User: The target is an Fe-S-cluster redox enzyme from Corynebacterium.

Target sequence: MNVKASNLISVTATRWSGGWDLLIDDDHATSVAHLKNAESQVRDYLDTAFPGEDHANTSIKIQVDLGGLQDDIAQAKAAGKEAARQQELAAARIRRVVKDLKDRGINSEDTASLLGISRARIYQLLASS

Starting minibinder: MPRYRVERNADGSIDLYQEGIDFPFKVADAIQDEDGDYYAVIEREDGKKVRFLISEEIFEELR

Backbone model:
Amino acid sequence: MNVKASNLISVTATRWSGGWDLLIDDDHATSVAHLKNAESQVRDYLDTAFPGEDHANTSIKIQVDLGGLQDDIAQAKAAGKEAARQQELAAARIRRVVKDLKDRGINSEDTASLLGISRARIYQLLASS
Amino acid sequence: MPRYRVERNADGSIDLYQEGIDFPFKVADAIQDEDGDYYAVIEREDGKKVRFLISEEIFEELR
């Protein structure tokens, strides 16, 4: 690891019947009963095993190994992020239309009817400008 | 689960060795939590304590 690119430790988490094994490197591993505790457990382990180093600001990335399912998880996450981006672009387009209609003197009730959205949504869109 | 080995020293202290590591972890206590999971309580050099998940077998060796 180098300081600039990788104040980041990648840890492989593998499932077993009682929890998760957390592989840090060839010689260093720890375990948790619950995956949510993996990052804090790794930091505690590093502080215990390497007390001469400061690990408080080390980024710890838990990489779960589910025998290939991890690619499906990554694809689902990417799809979710793209959907969020598209939703924001659509909101920006609608916001421009709402503002143009307001400049033409069209009230919020008629604007809602024209766009097929609620009056509350129109107020939200105008407030985020 | 990492493979651990317990060593009891003449001064009464208890060391936990992890396979592949040349130095021990100093054991302050062994506990079972509310979910039934077993932990070795490890004392850091700064005096703070952390918990390492262990097997029932290791817990019995520390008890």
């Amino acid at each position: 690891m180098n300081v600039k690119a990788s104040n980041l430790i990648s840890v492989t988490a593998t499932r077993w019947s009682g929890g998760w094994d957390l592989l840090i490197d060839d010689d260093h591993a720890t375990s948790v009963a619950h995956l949510k505790n993996a990052e804090s457990q790794v930091r505690d382990y590093l502080d215990t095993a390497f007390p001469g180093e400061d690990h408080a600001n080390t980024s710890i990335k838990i990489q779960v190994d589910l025998g290939g399912l991890q690619d499906d998880i990554a694809q689902a996450k990417a799809a979710g992020k793209e959907a969020a981006r598209q939703q924001e672009l659509a909101a920006a387009r609608i916001r421009r239309v709402v503002k143009d209609l307001k400049d033409r003197g069209i009230n919020s009730e008629d604007t809602a009817s024209l766009l097929g959205i609620s009056r509350a949504r129109i107020y939200q869109l105008l407030a985020s400008s | 689960m990492p493979r651990y080995r317990v060593e009891r020293n003449a001064d009464g202290s208890i060391d936990l060795y992890q396979e592949g590591i040349d130095f021990p972890f100093k054991v302050a206590d062994a506990i079972q939590d509310e979910d039934g999971d077993y932990y070795a309580v490890i004392e850091r050099e700064d005096g703070k304590k952390v918990r390492f998940l262990i097997s029932e077998e290791i817990f019995e060796e520390l008890r």

Advisor: All structures and binding outcomes here are predictions, with no measurements behind them.

User: The first candidate makes the binder substitutions Q18→K and D37→N. Q18 hydrogen-bonds to the target's Y45 and A29 backbone, while D37 grazes target A33. Is predicted binding better or worse?

Advisor: Worse, apparently. No reliable pose emerges, so the new contacts are unknown. Lysine cannot accept hydrogen bonds as glutamine can, which may matter, but either substitution could be responsible. The starting sequence remains the working design.

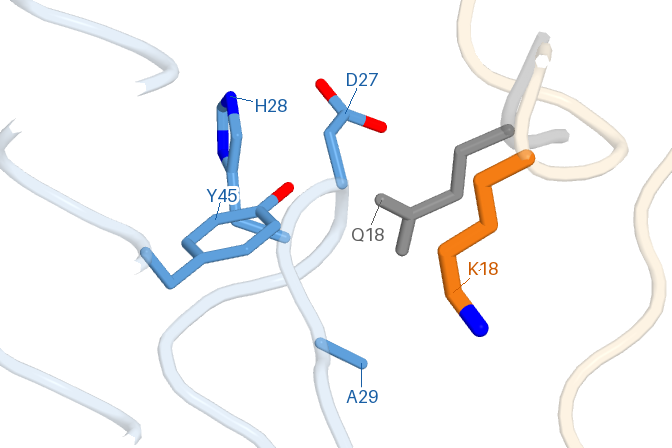
Q18→K, with the variant laid onto the earlier pose, shows the old side chain in gray, the new in orange, and target D27, H28, A29 and Y45 in blue. In every panel, a dashed line is a polar contact in that particular model; the text follows the consensus of the predictions, so the two can differ.

User: V50, on the binder's fifth strand, rests against target D44. How is V50→T expected to bind compared with the working design?

Advisor: More tightly, by prediction. T50 keeps the D44 contact and adds a hydrogen bond to target T48. Threonine is about the size of valine, so it probably fits the same space while offering this polar stretch of helix a hydroxyl. The substitution is carried forward.

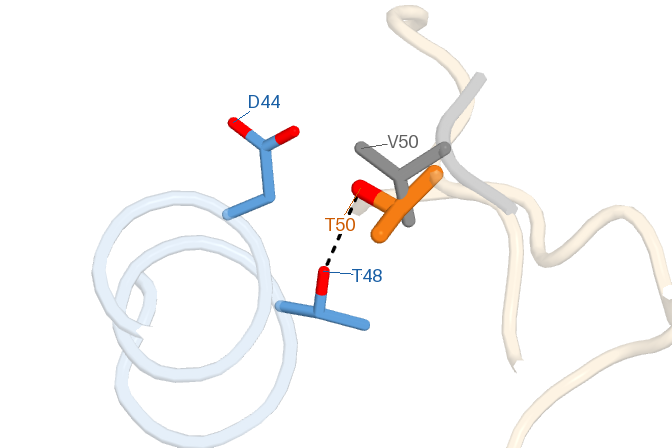
V50→T is shown beside target D44 and T48.

User: Binder F25, in a loop, lies against target Y45, T48 and A49, and L53, on the fifth strand, against target S31 and V32. Do F25→Y and L53→F together weaken predicted binding?

Advisor: Yes, greatly, and the binder cannot be placed with confidence. Both side chains grow, so crowding is plausible, though this pair cannot show where.

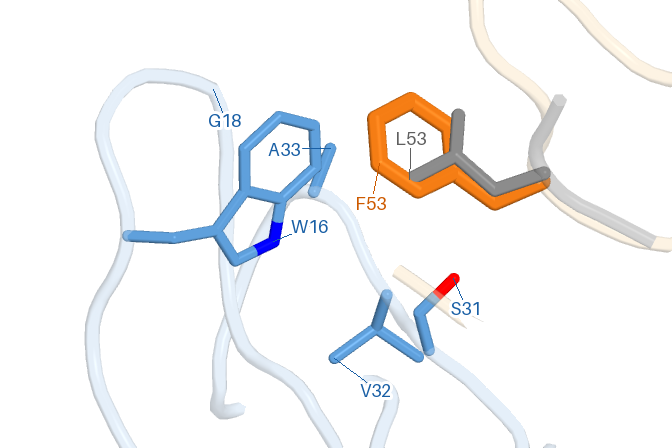
L53→F appears among target W16, G18, S31, V32 and A33.

User: Binder K49, on that same strand, has no lasting contact with the target. What is the expected affinity change for K49→R?

Advisor: A decrease is expected. Arginine keeps the positive charge and likewise finds no stable partner, so the contacts do not explain the loss.

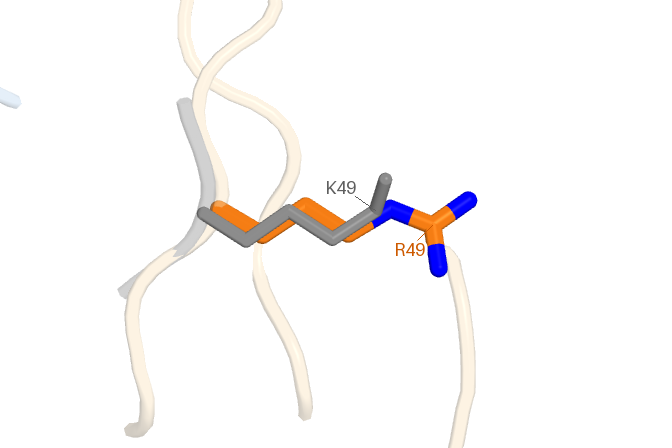
K49→R is shown with no target residue near enough to draw.

User: Binder M1 leans on target W16 and makes a backbone hydrogen bond to target D21. What's the computed outcome of M1→F?

Advisor: A large reduction in predicted binding, with no dependable pose. A rigid ring may be unable to settle against the tryptophan as flexible methionine does.

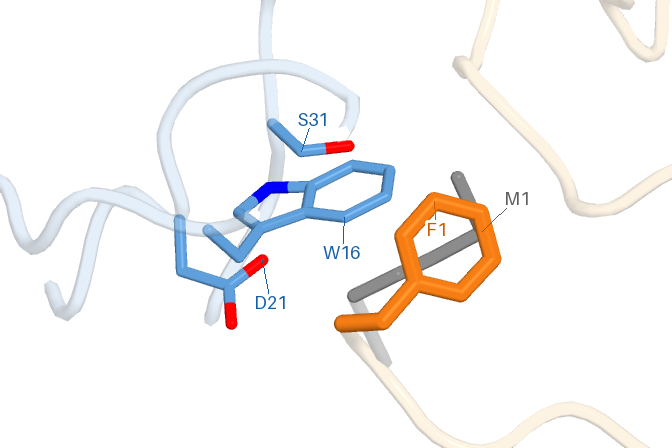
M1→F is drawn with target W16, D21 and S31.

User: In the binder's loop, E19 only brushes target D27, and F23 touches target A49. Would modelled binding be better or worse after E19→F and F23→K?

Advisor: Better. F19 has no consistent target contact in this model and K23 just reaches target P51, so the contacts offer little explanation. Removing a negative charge and adding a positive one may suit this acidic target surface, but neither substitution can be credited alone. Both join T50 in the working design.

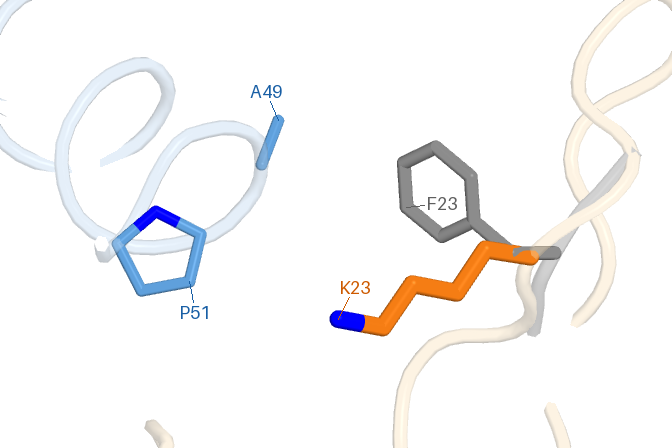
F23→K is shown near target A49 and P51.

User: Binder L53 sits against target S31 and V32. How does L53→S compare with the working design?

Advisor: It is predicted to bind far more weakly. S53 touches target V32 and N37, hydrogen-bonds to the A33 backbone, and bonds through its own backbone to Q41. The pose shifts: binder M1 loses target W16 and D21, binder P2 moves from target A29 to W16, and binder R3 forms a salt bridge with D21. The new polar contacts apparently cannot replace leucine's hydrophobic fit.

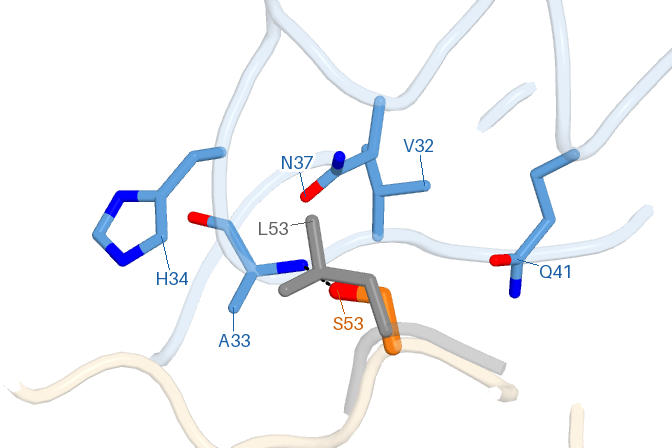
L53→S, with the old binder laid onto the new pose, appears beside target V32, A33, N37 and Q41.

User: Binder T50 touches target D44 and, in this comparison's model, hydrogen-bonds to it. Does T50→I make a weaker binder?

Advisor: Yes, a much weaker one is predicted. I50 contacts target D44 and T48 but makes no hydrogen bond. That suggests the hydroxyl matters, even though its modelled partner varies between those two residues.

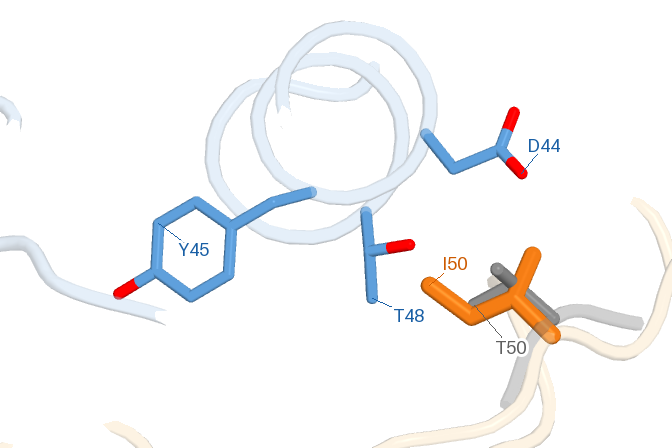
T50→I is drawn against target D44, Y45 and T48.

User: R44, on the binder's fourth strand, lies along target D47 and T48 and forms a salt bridge with D47. What affinity change is expected for R44→L?

Advisor: A large predicted decrease. The pose is uncertain, but leucine cannot pair with a carboxylate, so losing the salt bridge is a likely cause.

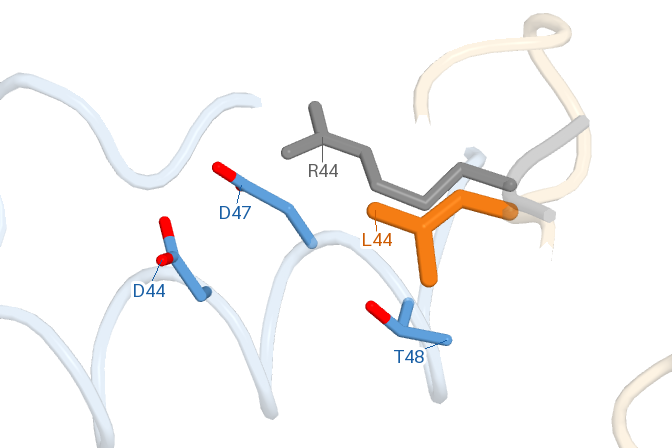
R44→L, with the variant laid onto the earlier pose, is shown by target D44, D47 and T48.

User: What's the outcome of L53→F alone, replacing the binder leucine that meets target S31 and V32?

Advisor: A large reduction in computed binding. F53 keeps both contacts and also reaches target A33, so touching more residues is no guarantee of a better fit. The flat ring may be the wrong shape here. This substitution could account for the earlier loss alongside F25→Y, whose own effect remains unknown.

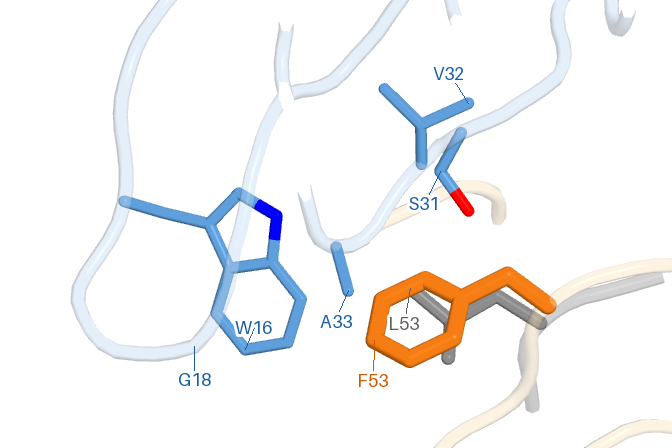
L53→F is shown with target W16, G18, S31, V32 and A33.

User: Binder M1 contacts target W16 and D21, while Y39, on the binder's fourth strand, skims target A33. Is predicted binding better or worse after M1→Q and Y39→F?

Advisor: Much worse. Q1 retains the W16 contact and the backbone bond to D21, and F39 has no persistent contact. A polar amide may suit tryptophan less well than methionine's thioether, but the contacts hardly change, and the lost tyrosine hydroxyl could also contribute.

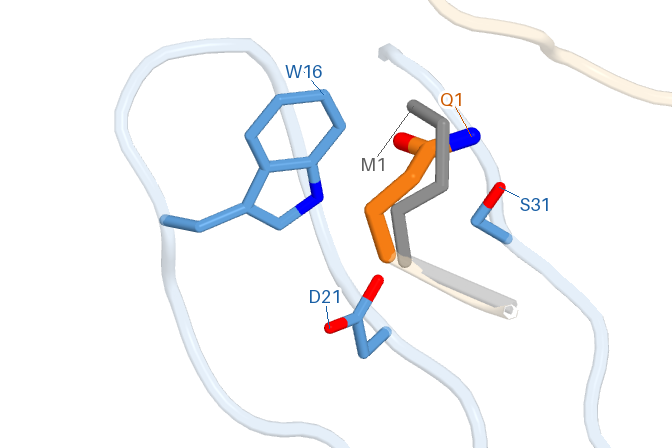
M1→Q appears beside target W16, D21 and S31.

User: Q18, on the binder's second strand, hydrogen-bonds to target Y45 and the A29 backbone. Describe how Q18→E binds relative to the working design.

Advisor: More weakly, according to the prediction. E18 keeps both hydrogen bonds and also presses against Y45, so no lost contact explains it. A negative charge may be unwelcome near target D27, or costly to shield from water.

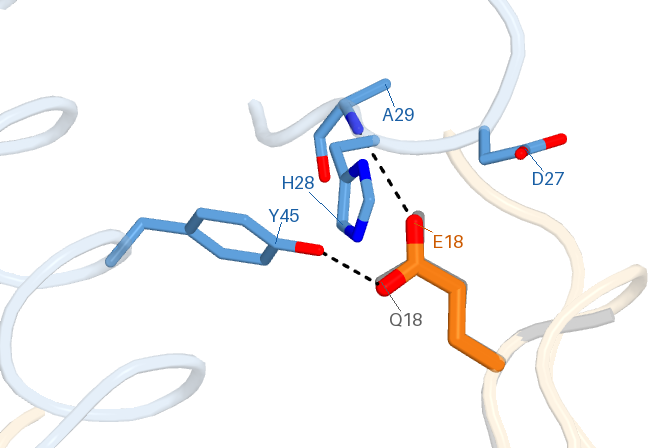
Q18→E is drawn with target D27, H28, A29 and Y45.

User: Does Q18→Y, replacing that same glutamine bonded to target A29 and Y45, weaken predicted binding?

Advisor: No, it strengthens it. Y18 hydrogen-bonds to target T30 and nestles against T30 and Y45. Binder F19 gains contact with target D27, binder P2 trades target A29 and T30 for W16 and S31, and binder F25 loses target Y45. Tyrosine probably helps by combining a broad packing surface with an uncharged hydrogen-bonding group. Y18 enters the working design.

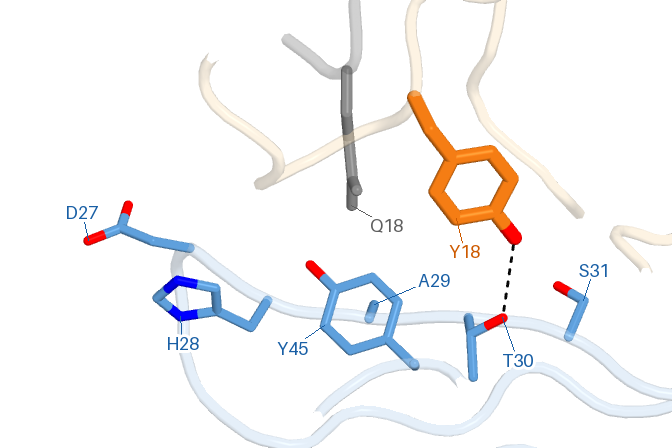
Q18→Y is shown among target D27, H28, A29, T30, S31 and Y45.

User: Binder F19 now covers target D27, H28 and A29, and its backbone hydrogen-bonds to target Y45. What is the expected affinity change for F19→H?

Advisor: A steep predicted decrease. H19 keeps the backbone bond but loses the side-chain packing, and binder P2 loses target W16. The smaller, more polar ring seems unable to hold this patch.

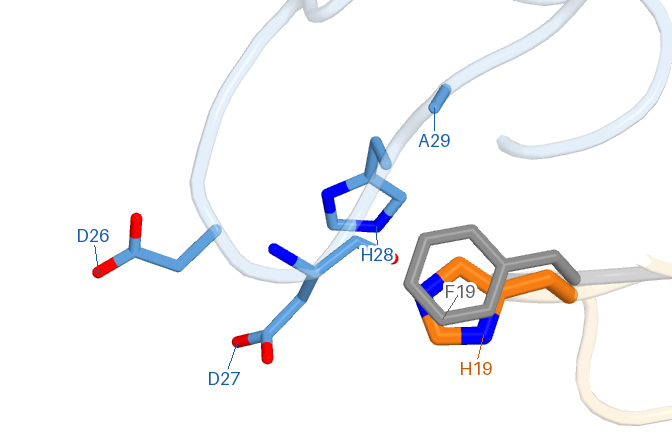
F19→H appears near target D26, D27, H28 and A29.

User: Binder loop residue G20 lightly touches target D27, H28, Y45 and A49. Binder T50 contacts target D44 and hydrogen-bonds to T48. What's the outcome of G20→V with T50→I?

Advisor: A large reduction in predicted binding, without a trustworthy pose. T50→I is already damaging alone in an earlier design. Valine might also crowd or strain the loop, but its effect is not isolated.

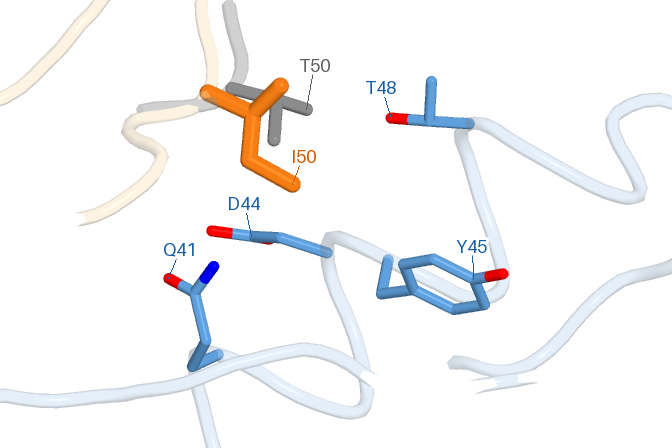
T50→I is shown with target Q41, D44, Y45 and T48.

User: Binder L53 now rests on target V32 and A33. Would modelled binding be better or worse after L53→Y?

Advisor: Far worse, and no convincing pose emerges. Taken with phenylalanine and serine, this suggests a site that favors a medium-sized aliphatic side chain over either a ring or a small polar group.

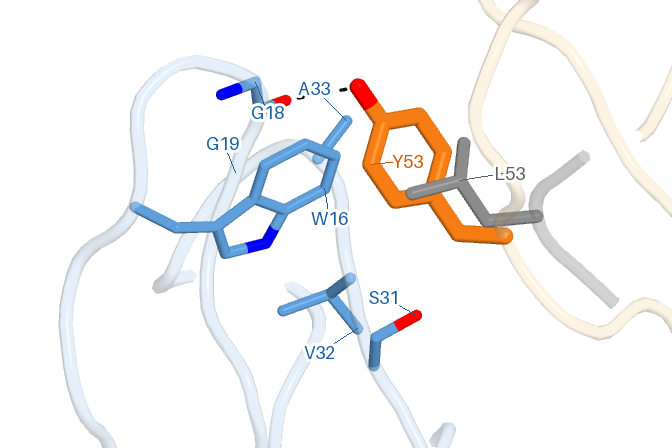
L53→Y is drawn among target W16, S31, V32 and A33.

User: How does F19→V compare with the working design, where the binder's ring spans target D27, H28 and A29 and the backbone bonds to Y45?

Advisor: It is predicted to bind much more weakly. V19 holds no steady contact, and the pose shifts. Binder Y18 leaves target T30 for D21 and A29, binder I21 reaches target D27, and binder M1 loses its bond to D21. Valine is hydrophobic but short, so together with histidine it suggests that both reach and nonpolar surface matter.

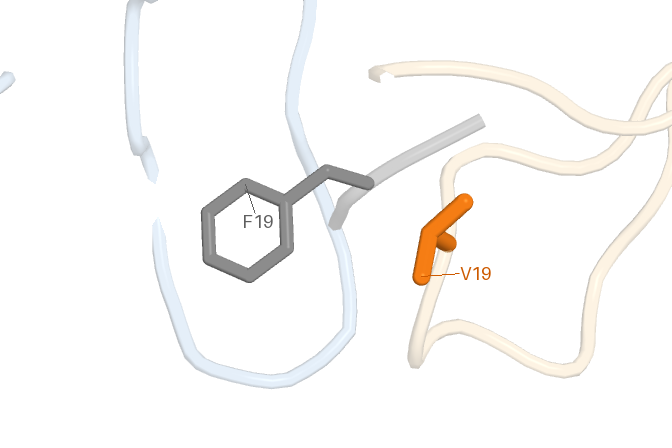
F19→V is shown with the old binder laid onto the new pose and no target residue close enough to draw.

User: Binder Y18 contacts target T30 and Y45, hydrogen-bonding to T30. Binder R44 now forms salt bridges with target D44 and D47 and touches T48. Do Y18→E and R44→T weaken predicted binding?

Advisor: Yes, sharply. E18 still bonds to T30 and touches Y45 but loses the packing against T30, while T44 makes no stable contact. Binder M1 also loses its bond to target D21, and binder E45 and T50 lose their packing against target P51 and D44, respectively. Both substitutions plausibly contribute, given the earlier results for Q18→E and R44→L.

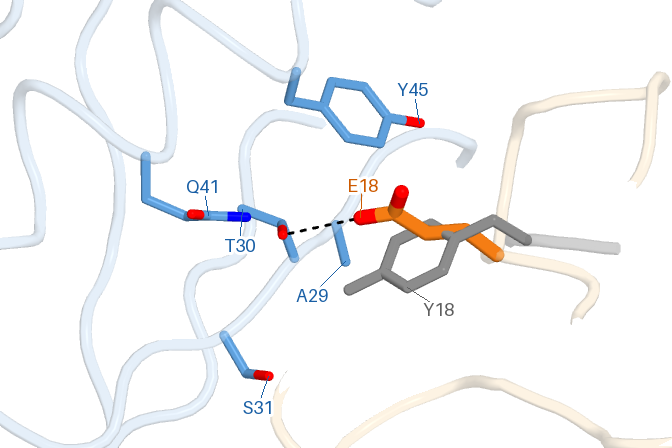
Y18→E appears with target A29, T30, S31, Q41 and Y45.

User: Which design is best overall, and what does this target want from a binder?

Advisor: The best carries Q18→Y, E19→F, F23→K and V50→T, and is predicted, with a confident pose, to bind far better than the start.

Final sequence: MPRYRVERNADGSIDLYYFGIDKPFKVADAIQDEDGDYYAVIEREDGKKTRFLISEEIFEELR

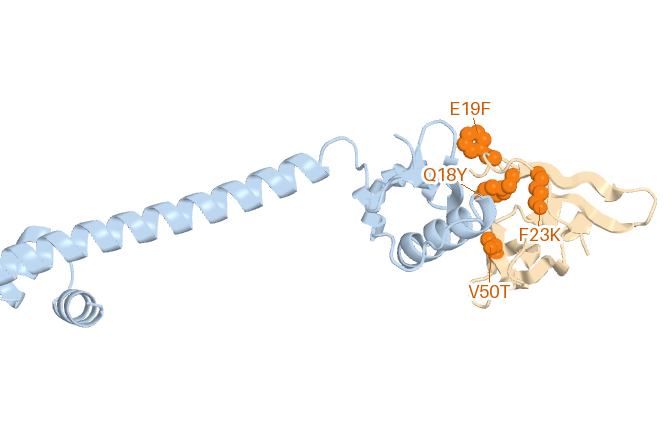
The whole final complex shows the target in pale blue and the binder in pale orange, with side chains that differ from the start as orange spheres.

The predictions favor two neighboring aromatic residues on the binder: Y18, which hydrogen-bonds to target T30 and lies against Y45, and F19, which covers target D27 to A29. Facing the target's acidic helix, they favor a long, positive side chain at binder position 44 to pair with target D44 and D47, and a small hydroxyl-bearing one at position 50 to bond with target T48 or D44. Binder position 53 does best with leucine against target V32 and A33, and position 1 with flexible methionine against target W16.

Binder P2, I21, F25, D37, E45 and the R51 backbone complete the modelled interface, although none is tested alone. K23 is likewise never separated from F19 when the two are introduced.

The predictions disfavor glutamate at binder position 18, histidine or valine at 19, loss of the arginine at 44, isoleucine at 50, serine or an aromatic ring at 53, and phenylalanine at 1. Arginine at 49 also fares worse, for no visible reason. Matching each patch in shape and charge appears to count for more than simply adding contacts.